The target was a DUF2807 domain-containing protein.

Target sequence: MKTIYTLLLLIAASSFSFGQKTENRSVSDFSEIVMNTSGSIYLSQGNSYQVTVEGDEGEIENLITEVKGNRLVIKRKKSFPLHNVNSKVKINITLPKLETIDVSSSGKIHGQNKFTTDNLQIGISGSGKVELEAESKELDLSISGSGKMTISGTANKVSAQVSGSGHITSTDLETKECRVNISGSGGCEVNVTESLNASVSGSGSIKYKGNPGKVKTNTSGSGRVRKI

Starting minibinder sequence: DEDEEEEDEELLRELMVRLKALMAQARQLAREIAEAAGGGGGDASPEEIKRLLRQLKHALRIIADVLDEMQEAYEELVERRRERAQ

Backbone model:
Amino acid sequence: MKTIYTLLLLIAASSFSFGQKTENRSVSDFSEIVMNTSGSIYLSQGNSYQVTVEGDEGEIENLITEVKGNRLVIKRKKSFPLHNVNSKVKINITLPKLETIDVSSSGKIHGQNKFTTDNLQIGISGSGKVELEAESKELDLSISGSGKMTISGTANKVSAQVSGSGHITSTDLETKECRVNISGSGGCEVNVTESLNASVSGSGSIKYKGNPGKVKTNTSGSGRVRKI
Amino acid sequence: DEDEEEEDEELLRELMVRLKALMAQARQLAREIAEAAGGGGGDASPEEIKRLLRQLKHALRIIADVLDEMQEAYEELVERRRERAQ
């Protein structure tokens, strides 16, 4: 009895620091994450659904975390001026099965452990960032804009698409079959062992390592596909 | 007031840039589907076409979300202009 209260008091005390607060958010089950705000999400695969938010009390009060269907949507209230909001809010998320990540702003998602998945879709539409380690059958990666992705681990099939000036770094993602399409000035780096289909229109570049037995490339403009 | 109106206008411009990029991605996926279904002979499996369709569906959902954001931003801009005109 006393030991449990002492532990709970220590946990509560460690949550208090100079104006920062920690708040648990009650959410229903989800498998998709939609980040429509600045800040950082720290994302873990685990056996439960948990969402906690850390930051200034004002930022926390204006942060919306709600589930619509199976999508956890993270955004700010409209009445709060965006240019005055500091992007130091931290959001800790744990879920057992991740199917989709969508970042539509300058937000950042940092994977904390390896995600084992069948199909995972990761999209950035804007200037945000996603870092994740995955063991997956199929990965679909897309950037529209200037964002960045860093993906590591293993996959059977990868599809990567970049429109604009963004970049996908996946040299530490061992992939059997890979398809890459770039339009614009962005780039993609992949690690492929069996098959590569790579297309560039514009001035972007695709770099690949590995020794795939089947390689198909299409380039137009100043675009380049090359082995590293 | 004018700063907030200018912020709404900048948000609409940013959303338009995102929308154009997303539409370009959707068009590219549609071309790949057409190529896989019509030109490749035996190269494209039904599973490959299904995967391309999944990716196109995902891009279209993001486009719909951006359109919702644009509608909200436009409604805010109109409301601020009415308040300023009073």

All structures and mutation effects were inferred from computer predictions, not measured.

The first step made R18->Y and R61->H in the starting binder, the initial template. R18, on helix 1, lay against target S125 and hydrogen-bonded to its backbone. R61, on helix 2, formed a salt bridge with target E32, close to target R71. In this variant, predicted binding was weaker than in the template. No reliable bound structure emerged, so the cause was uncertain, but a mostly neutral histidine would be a poor partner for target E32.

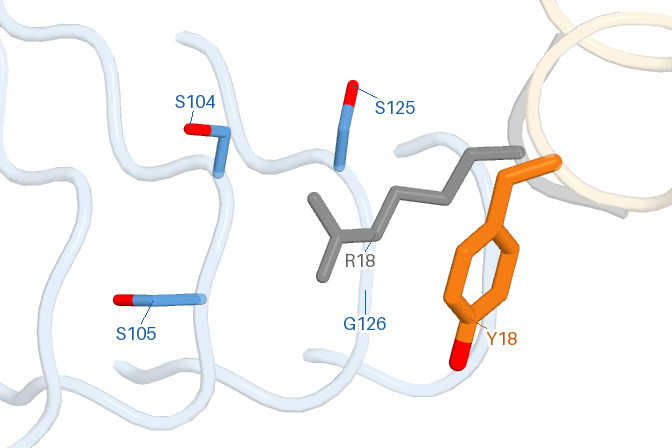
R18->Y beside target S104, S105, S125 and G126, with the old side chain in gray, the new one in orange and target residues in blue. Each close-up shows one of several predicted models, with close polar atoms joined by dashes; some don't hold up in repeat predictions, and the text doesn't count them.

The next step paired R51->S with R61->K. On helix 2, R51 formed salt bridges with target E138 and D140 and hydrogen bonds to the backbone of target L139 and K157, while R61 paired with target E32. The result was predicted to be a looser binder than the template. Its position on the target was unresolved. Serine lacks the charge and length to bridge the acidic pair, although the shorter lysine could also have contributed.

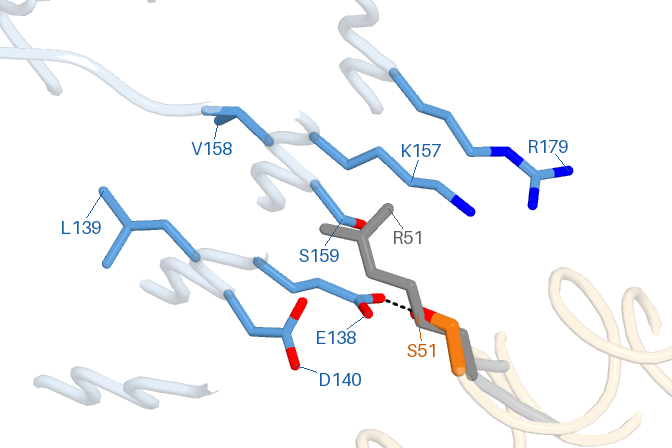
R51->S near target E138, L139, D140 and K157.

A21->S and R61->N changed a helix 1 alanine that rested on target S144 and, again, the partner of target E32. Predicted binding with these mutations worsened. The new contacts could not be established. Every step that had replaced R61 had now lost ground, which suggested that its salt bridge mattered, though it was never mutated alone.

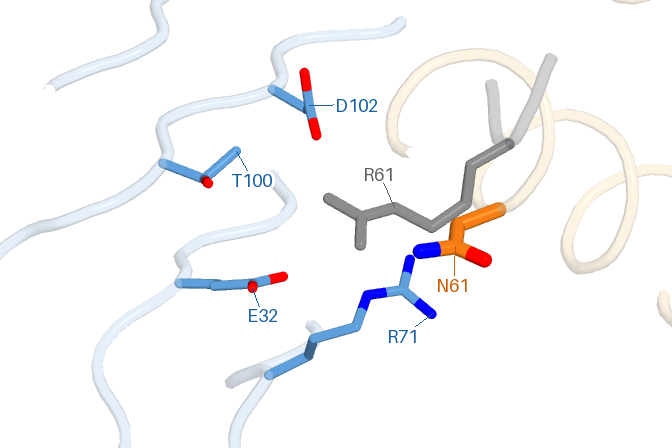
R61->N near target E32, R71, T100 and D102.

E6->R reversed a helix 1 charge that had no lasting contact with the target, and R18->Y again replaced the arginine at target S125. The pair weakened predicted affinity. There was no trustworthy complex to inspect, but R18->Y was the likelier cause, since a rigid ring might not reach the backbone as a flexible arginine did.

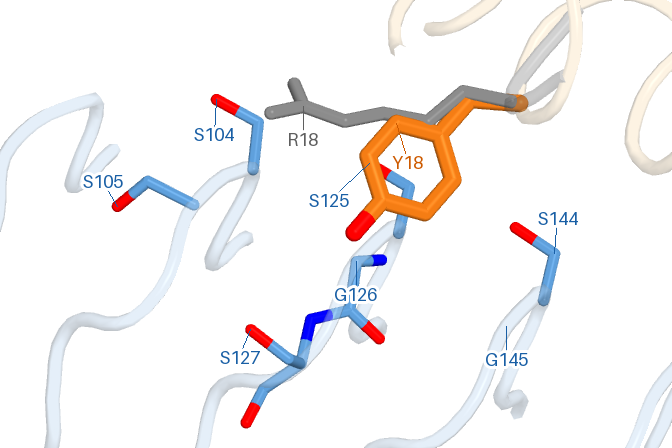
R18->Y, with the variant laid onto the earlier design's pose, near target S104, S125, G126 and S144.

R18->T was then combined with H58->Q. R18 contacted target S125, and H58, on helix 2, hydrogen-bonded to target D102 and Q121. These mutations undermined the modelled interaction, and the starting design remained the template. The variant could not be placed with confidence. Threonine was probably too short to stand in for R18, and the part played by glutamine was unclear.

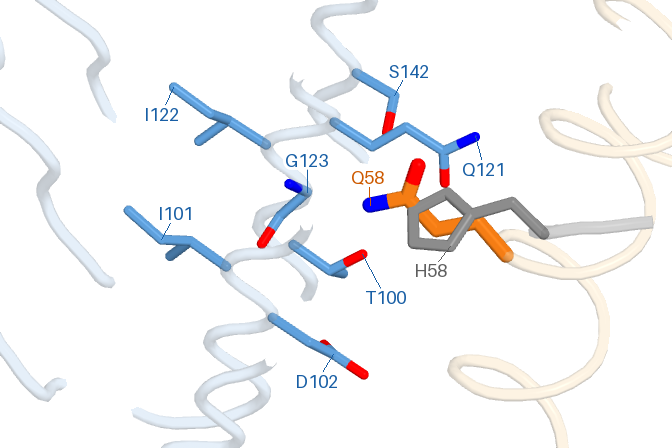
H58->Q near target T100, D102, Q121 and G123.

The next step made A21->L and E32->Q on helix 1. A21 touched target S144, while the binder's E32 formed a salt bridge with target R179 and a hydrogen bond with target N181. This variant was predicted to bind more strongly, and it became the template. L21 extended across target S144, S163 and G164, whereas Q32 only grazed its old partners. Elsewhere, R18 gained contact with target G126, and H58 lost its hydrogen bond to target Q121. The extra surface covered by leucine plausibly outweighed the lost polar contacts, but neither mutation was tested separately.

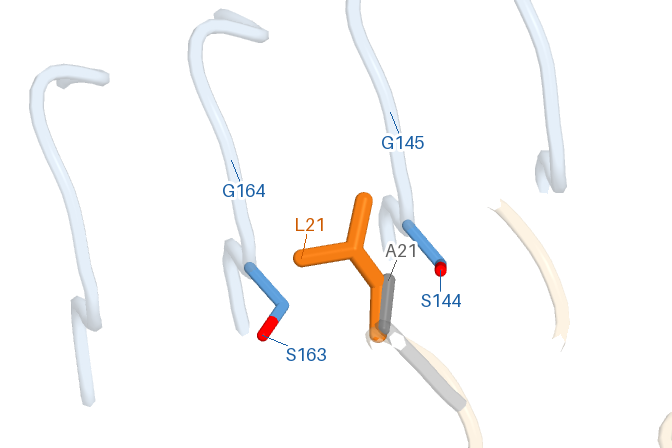
A21->L near target S144, G145, S163 and G164.

L11->V and R18->H followed, both on helix 1. L11 brushed target L82, and R18 now lay on target S125 and G126, with hydrogen bonds to the backbone of target S104 and S125. The resulting design was a looser binder than the template in the prediction. V11 packed against L82, but H18 kept only the contact with G126. Histidine's shorter reach probably cost the backbone hydrogen bonds.

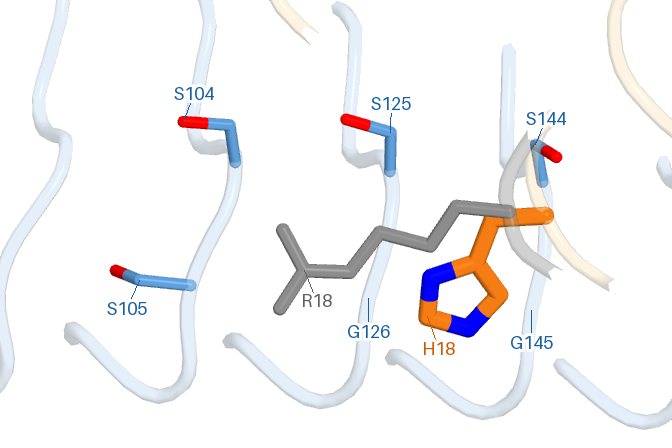
R18->H near target S104, S125 and G126.

R18->T and R61->H replaced the arginine bonded to the backbone of target S104 and S125 and the one paired with target E32. Modelled binding worsened. T18 still touched S125 but made no hydrogen bond there, and H61 had no consistent partner. Both substitutes seemed too short to do the polar work of arginine.

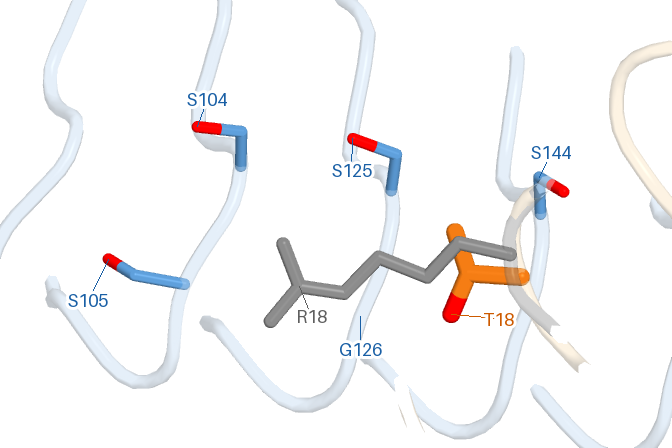
R18->T near target S104, S125 and G126.

L22->I altered a helix 1 leucine seated on target S125 and S144, and E76->G removed a helix 2 side chain that skimmed target K78. The pair left predicted affinity about as it was, and the template was kept. I22 met the serines only lightly and G76 made no stable contact, while Q25 gained a hydrogen bond to target S163. Close hydrophobic packing at position 22 therefore appeared dispensable.

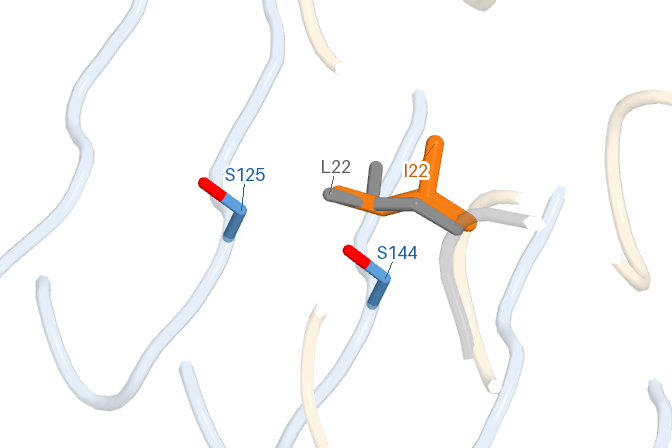
L22->I beside target S125 and S144.

Next came L29->F and R51->G. L29, on helix 1, rested on target Q161, and R51 bridged target E138 and D140. With these mutations, the predicted interaction was undermined. F29 still lay on Q161, but G51 lost touch with the target, and nearby Q55 lost its hydrogen bond to target D140. The missing salt bridges were the likeliest explanation, and glycine may also have loosened the helix.

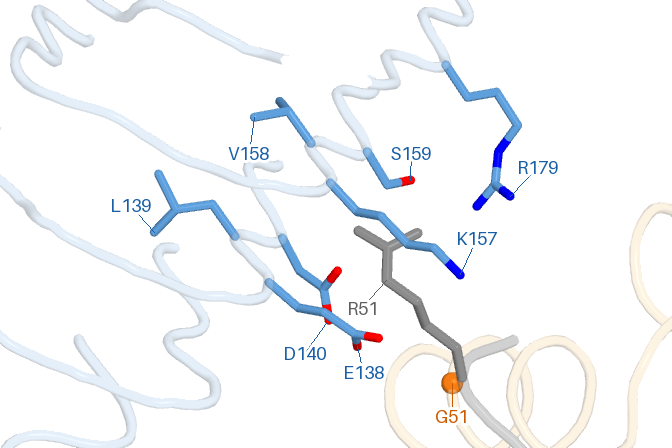
R51->G near target E138, L139, D140 and S159.

Q25->E was tried with H58->L. Q25, on helix 1, hydrogen-bonded to the backbone of target I143 and touched target S163. H58 hydrogen-bonded to target D102 and lay against Q121. In this variant, predicted binding was far weaker than in the template, and no dependable arrangement of the complex was found. Both mutations removed hydrogen bond donors, and glutamate may additionally have put an unpaired charge against the target backbone.

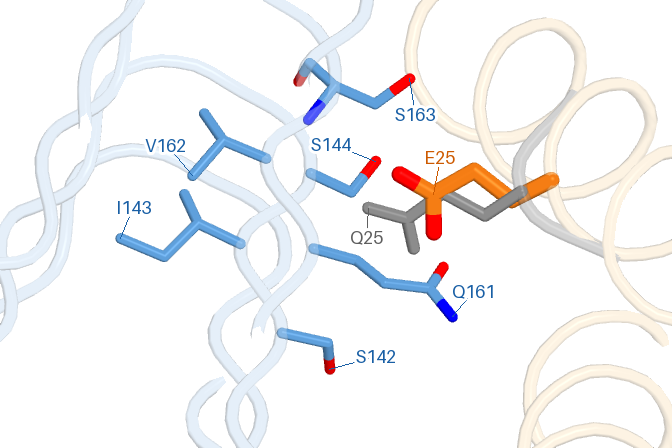
Q25->E, with the variant laid onto the earlier design's pose, near target I143, S144, Q161 and S163.

R51->K kept a positive charge at the position facing target E138 and D140, while E76->M changed a residue in slight contact with target K78. The outcome was a far looser predicted binder than the template, with no clear binding mode. Since position 76 had tolerated glycine, suspicion fell on the lysine. The acidic pair may need arginine's broad guanidinium group, which can donate hydrogen bonds in several directions, though an effect of methionine was not excluded.

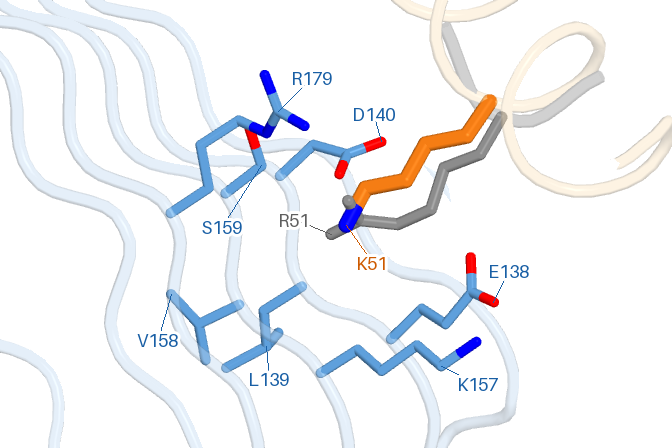
R51->K near target E138, L139, D140 and K157.

D8->L and L22->N both fell on helix 1. D8 had no regular partner on the target, and L22 sat on target S125 and S144. Predicted binding with this pair improved, and both mutations entered the template. L8 packed against target F80, and N22 hydrogen-bonded to both serines. R54 also gained contact with target N119, and H58 regained its hydrogen bond to target Q121. Either mutation could have helped, as leucine suits an aromatic neighbour and an amide suits serine hydroxyls.

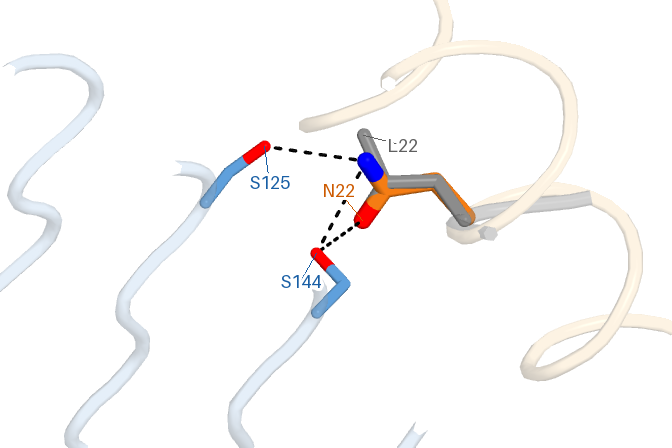
L22->N beside target S125 and S144.

R61->E and I62->E changed adjacent residues of helix 2. R61 paired with target E32 and lay along target R71, and I62 made glancing contact with target D102 and S125. The pair greatly weakened predicted affinity. No credible complex was obtained, but charge repulsion was a reasonable explanation, with the new carboxylates facing target E32 and D102.

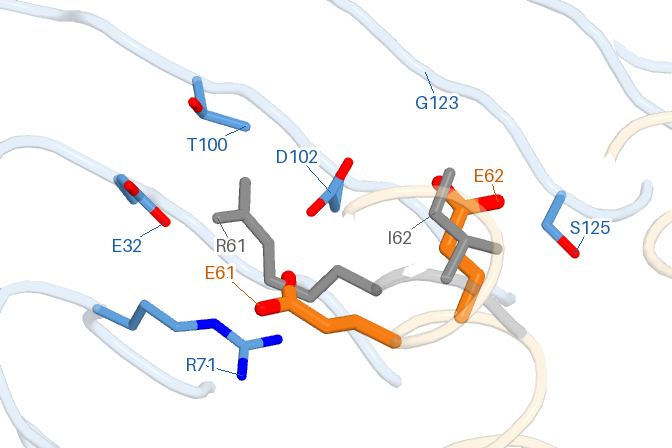
R61->E and I62->E near target E32, R71, D102 and S125.

The following step made R18->E and N22->H. R18 bonded to the backbone of target S125, and N22 to target S125 and S144. The modelled interaction was severely undermined, and the binder's placement was left uncertain. Glutamate cannot donate a hydrogen bond to a backbone carbonyl, and histidine may have fitted poorly between the serines, so both attachments to this patch could have failed together.

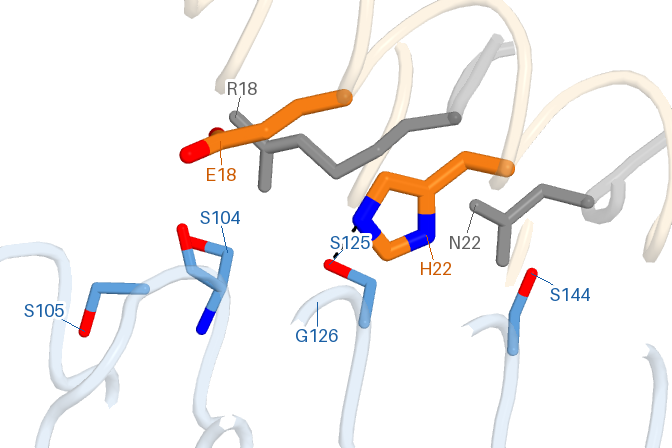
R18->E and N22->H near target S104, S125, G126 and S144.

Q28->E came with R54->M. Q28, on helix 1, just reached target N181. R54, on helix 2, touched target N119 and formed salt bridges with target E138 and D140. This variant was expected to bind more weakly than the template. E28 remained at the fringe of N181, and M54 only brushed target Q121. Methionine is long but uncharged, so the loss of the salt bridges was the probable cause.

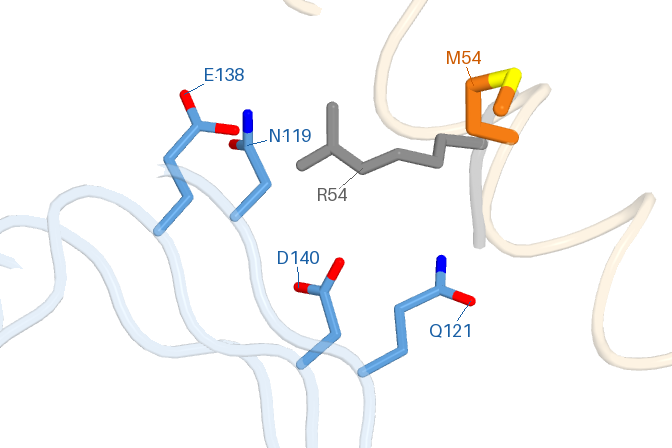
R54->M near target N119, Q121, E138 and D140.

L11->R and H58->F replaced a leucine that now rested on target F80 and the histidine hydrogen-bonded to target D102 and Q121. The result was predicted to bind about as tightly as the template, which was retained. R11 found no steady partner, while F58 spread over target T100, D102, Q121 and G123. Broader packing by the ring may have offset the lost hydrogen bonds and leucine contact.

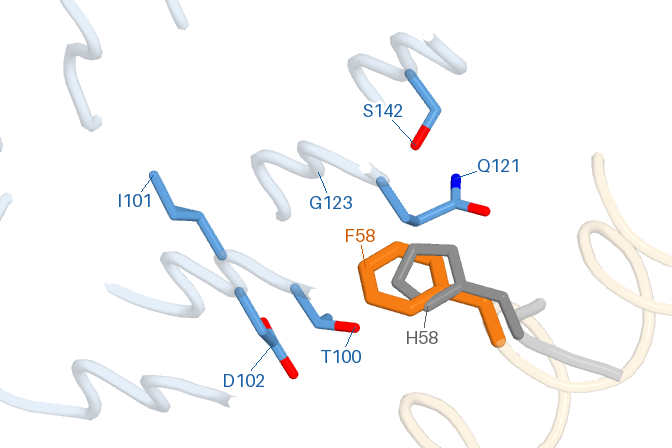
H58->F near target T100, D102, Q121 and G123.

Q25->N shortened the side chain that bonded to the backbone of target I143 and touched S163, and I62->M replaced one that scarcely met target D102 and S125. Predicted binding with these mutations improved greatly, and the variant became the template. N25 kept the bond to I143, added one to target S144, and bonded through its own backbone to target Q161. M62 lay across target G123, I124 and S125, and R18, L21 and N22 gained contacts too. The shorter amide may have let helix 1 sit closer while flexible methionine filled the space over the glycine, but their contributions were not separated.

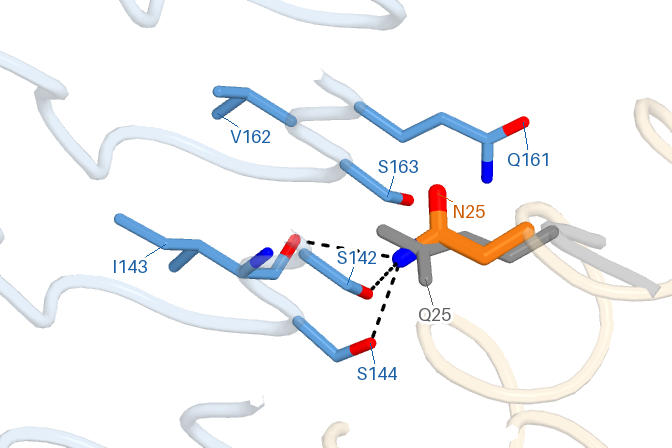
Q25->N near target I143, S144, Q161 and S163.

That design was the best overall, with far better predicted binding than the start and a confidently modelled interface. It carried D8->L, A21->L, L22->N, Q25->N, E32->Q and I62->M.

Final sequence: DEDEEEELEELLRELMVRLKLNMANARQLARQIAEAAGGGGGDASPEEIKRLLRQLKHALRMIADVLDEMQEAYEELVERRRERAQ

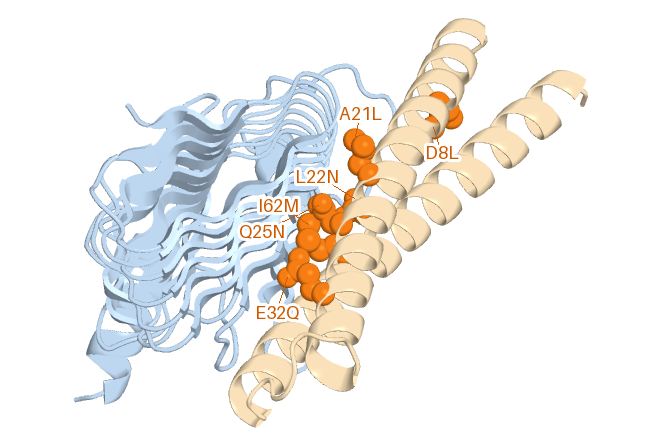
The whole final complex, with the target in pale blue, the binder in pale orange and side chains that differ from the start as orange spheres.

Overall, the predictions favored a binder that met the target's serine-rich strands with short amides and its acidic residues with arginines, although the mutations came in pairs and each preference remained an inference. On helix 1, they favored R18 at target S125 and G126, asparagine at 22 between target S125 and S144, and asparagine at 25 against target I143 and S144. Leucines supplied packing, at 21 over target S144, S163 and G164, and at 8 and 11 on the target loop around F80.

On helix 2, the predictions favored R51 and R54 at the acidic patch of target E138 and D140, R61 at target E32, and methionine at 62 over target G123 to S125. Position 58 accepted a ring, either histidine or phenylalanine. Binder Q55, bonded to target D140 and S159, and D65, paired with target R71, supported the interface but were never varied. The main thing to avoid was replacing R18, R51, R54 or R61, since every variant that did so lost predicted affinity, even with lysine at 51 or 61. Glutamate at 18, 25, 61 or 62 also accompanied large predicted losses.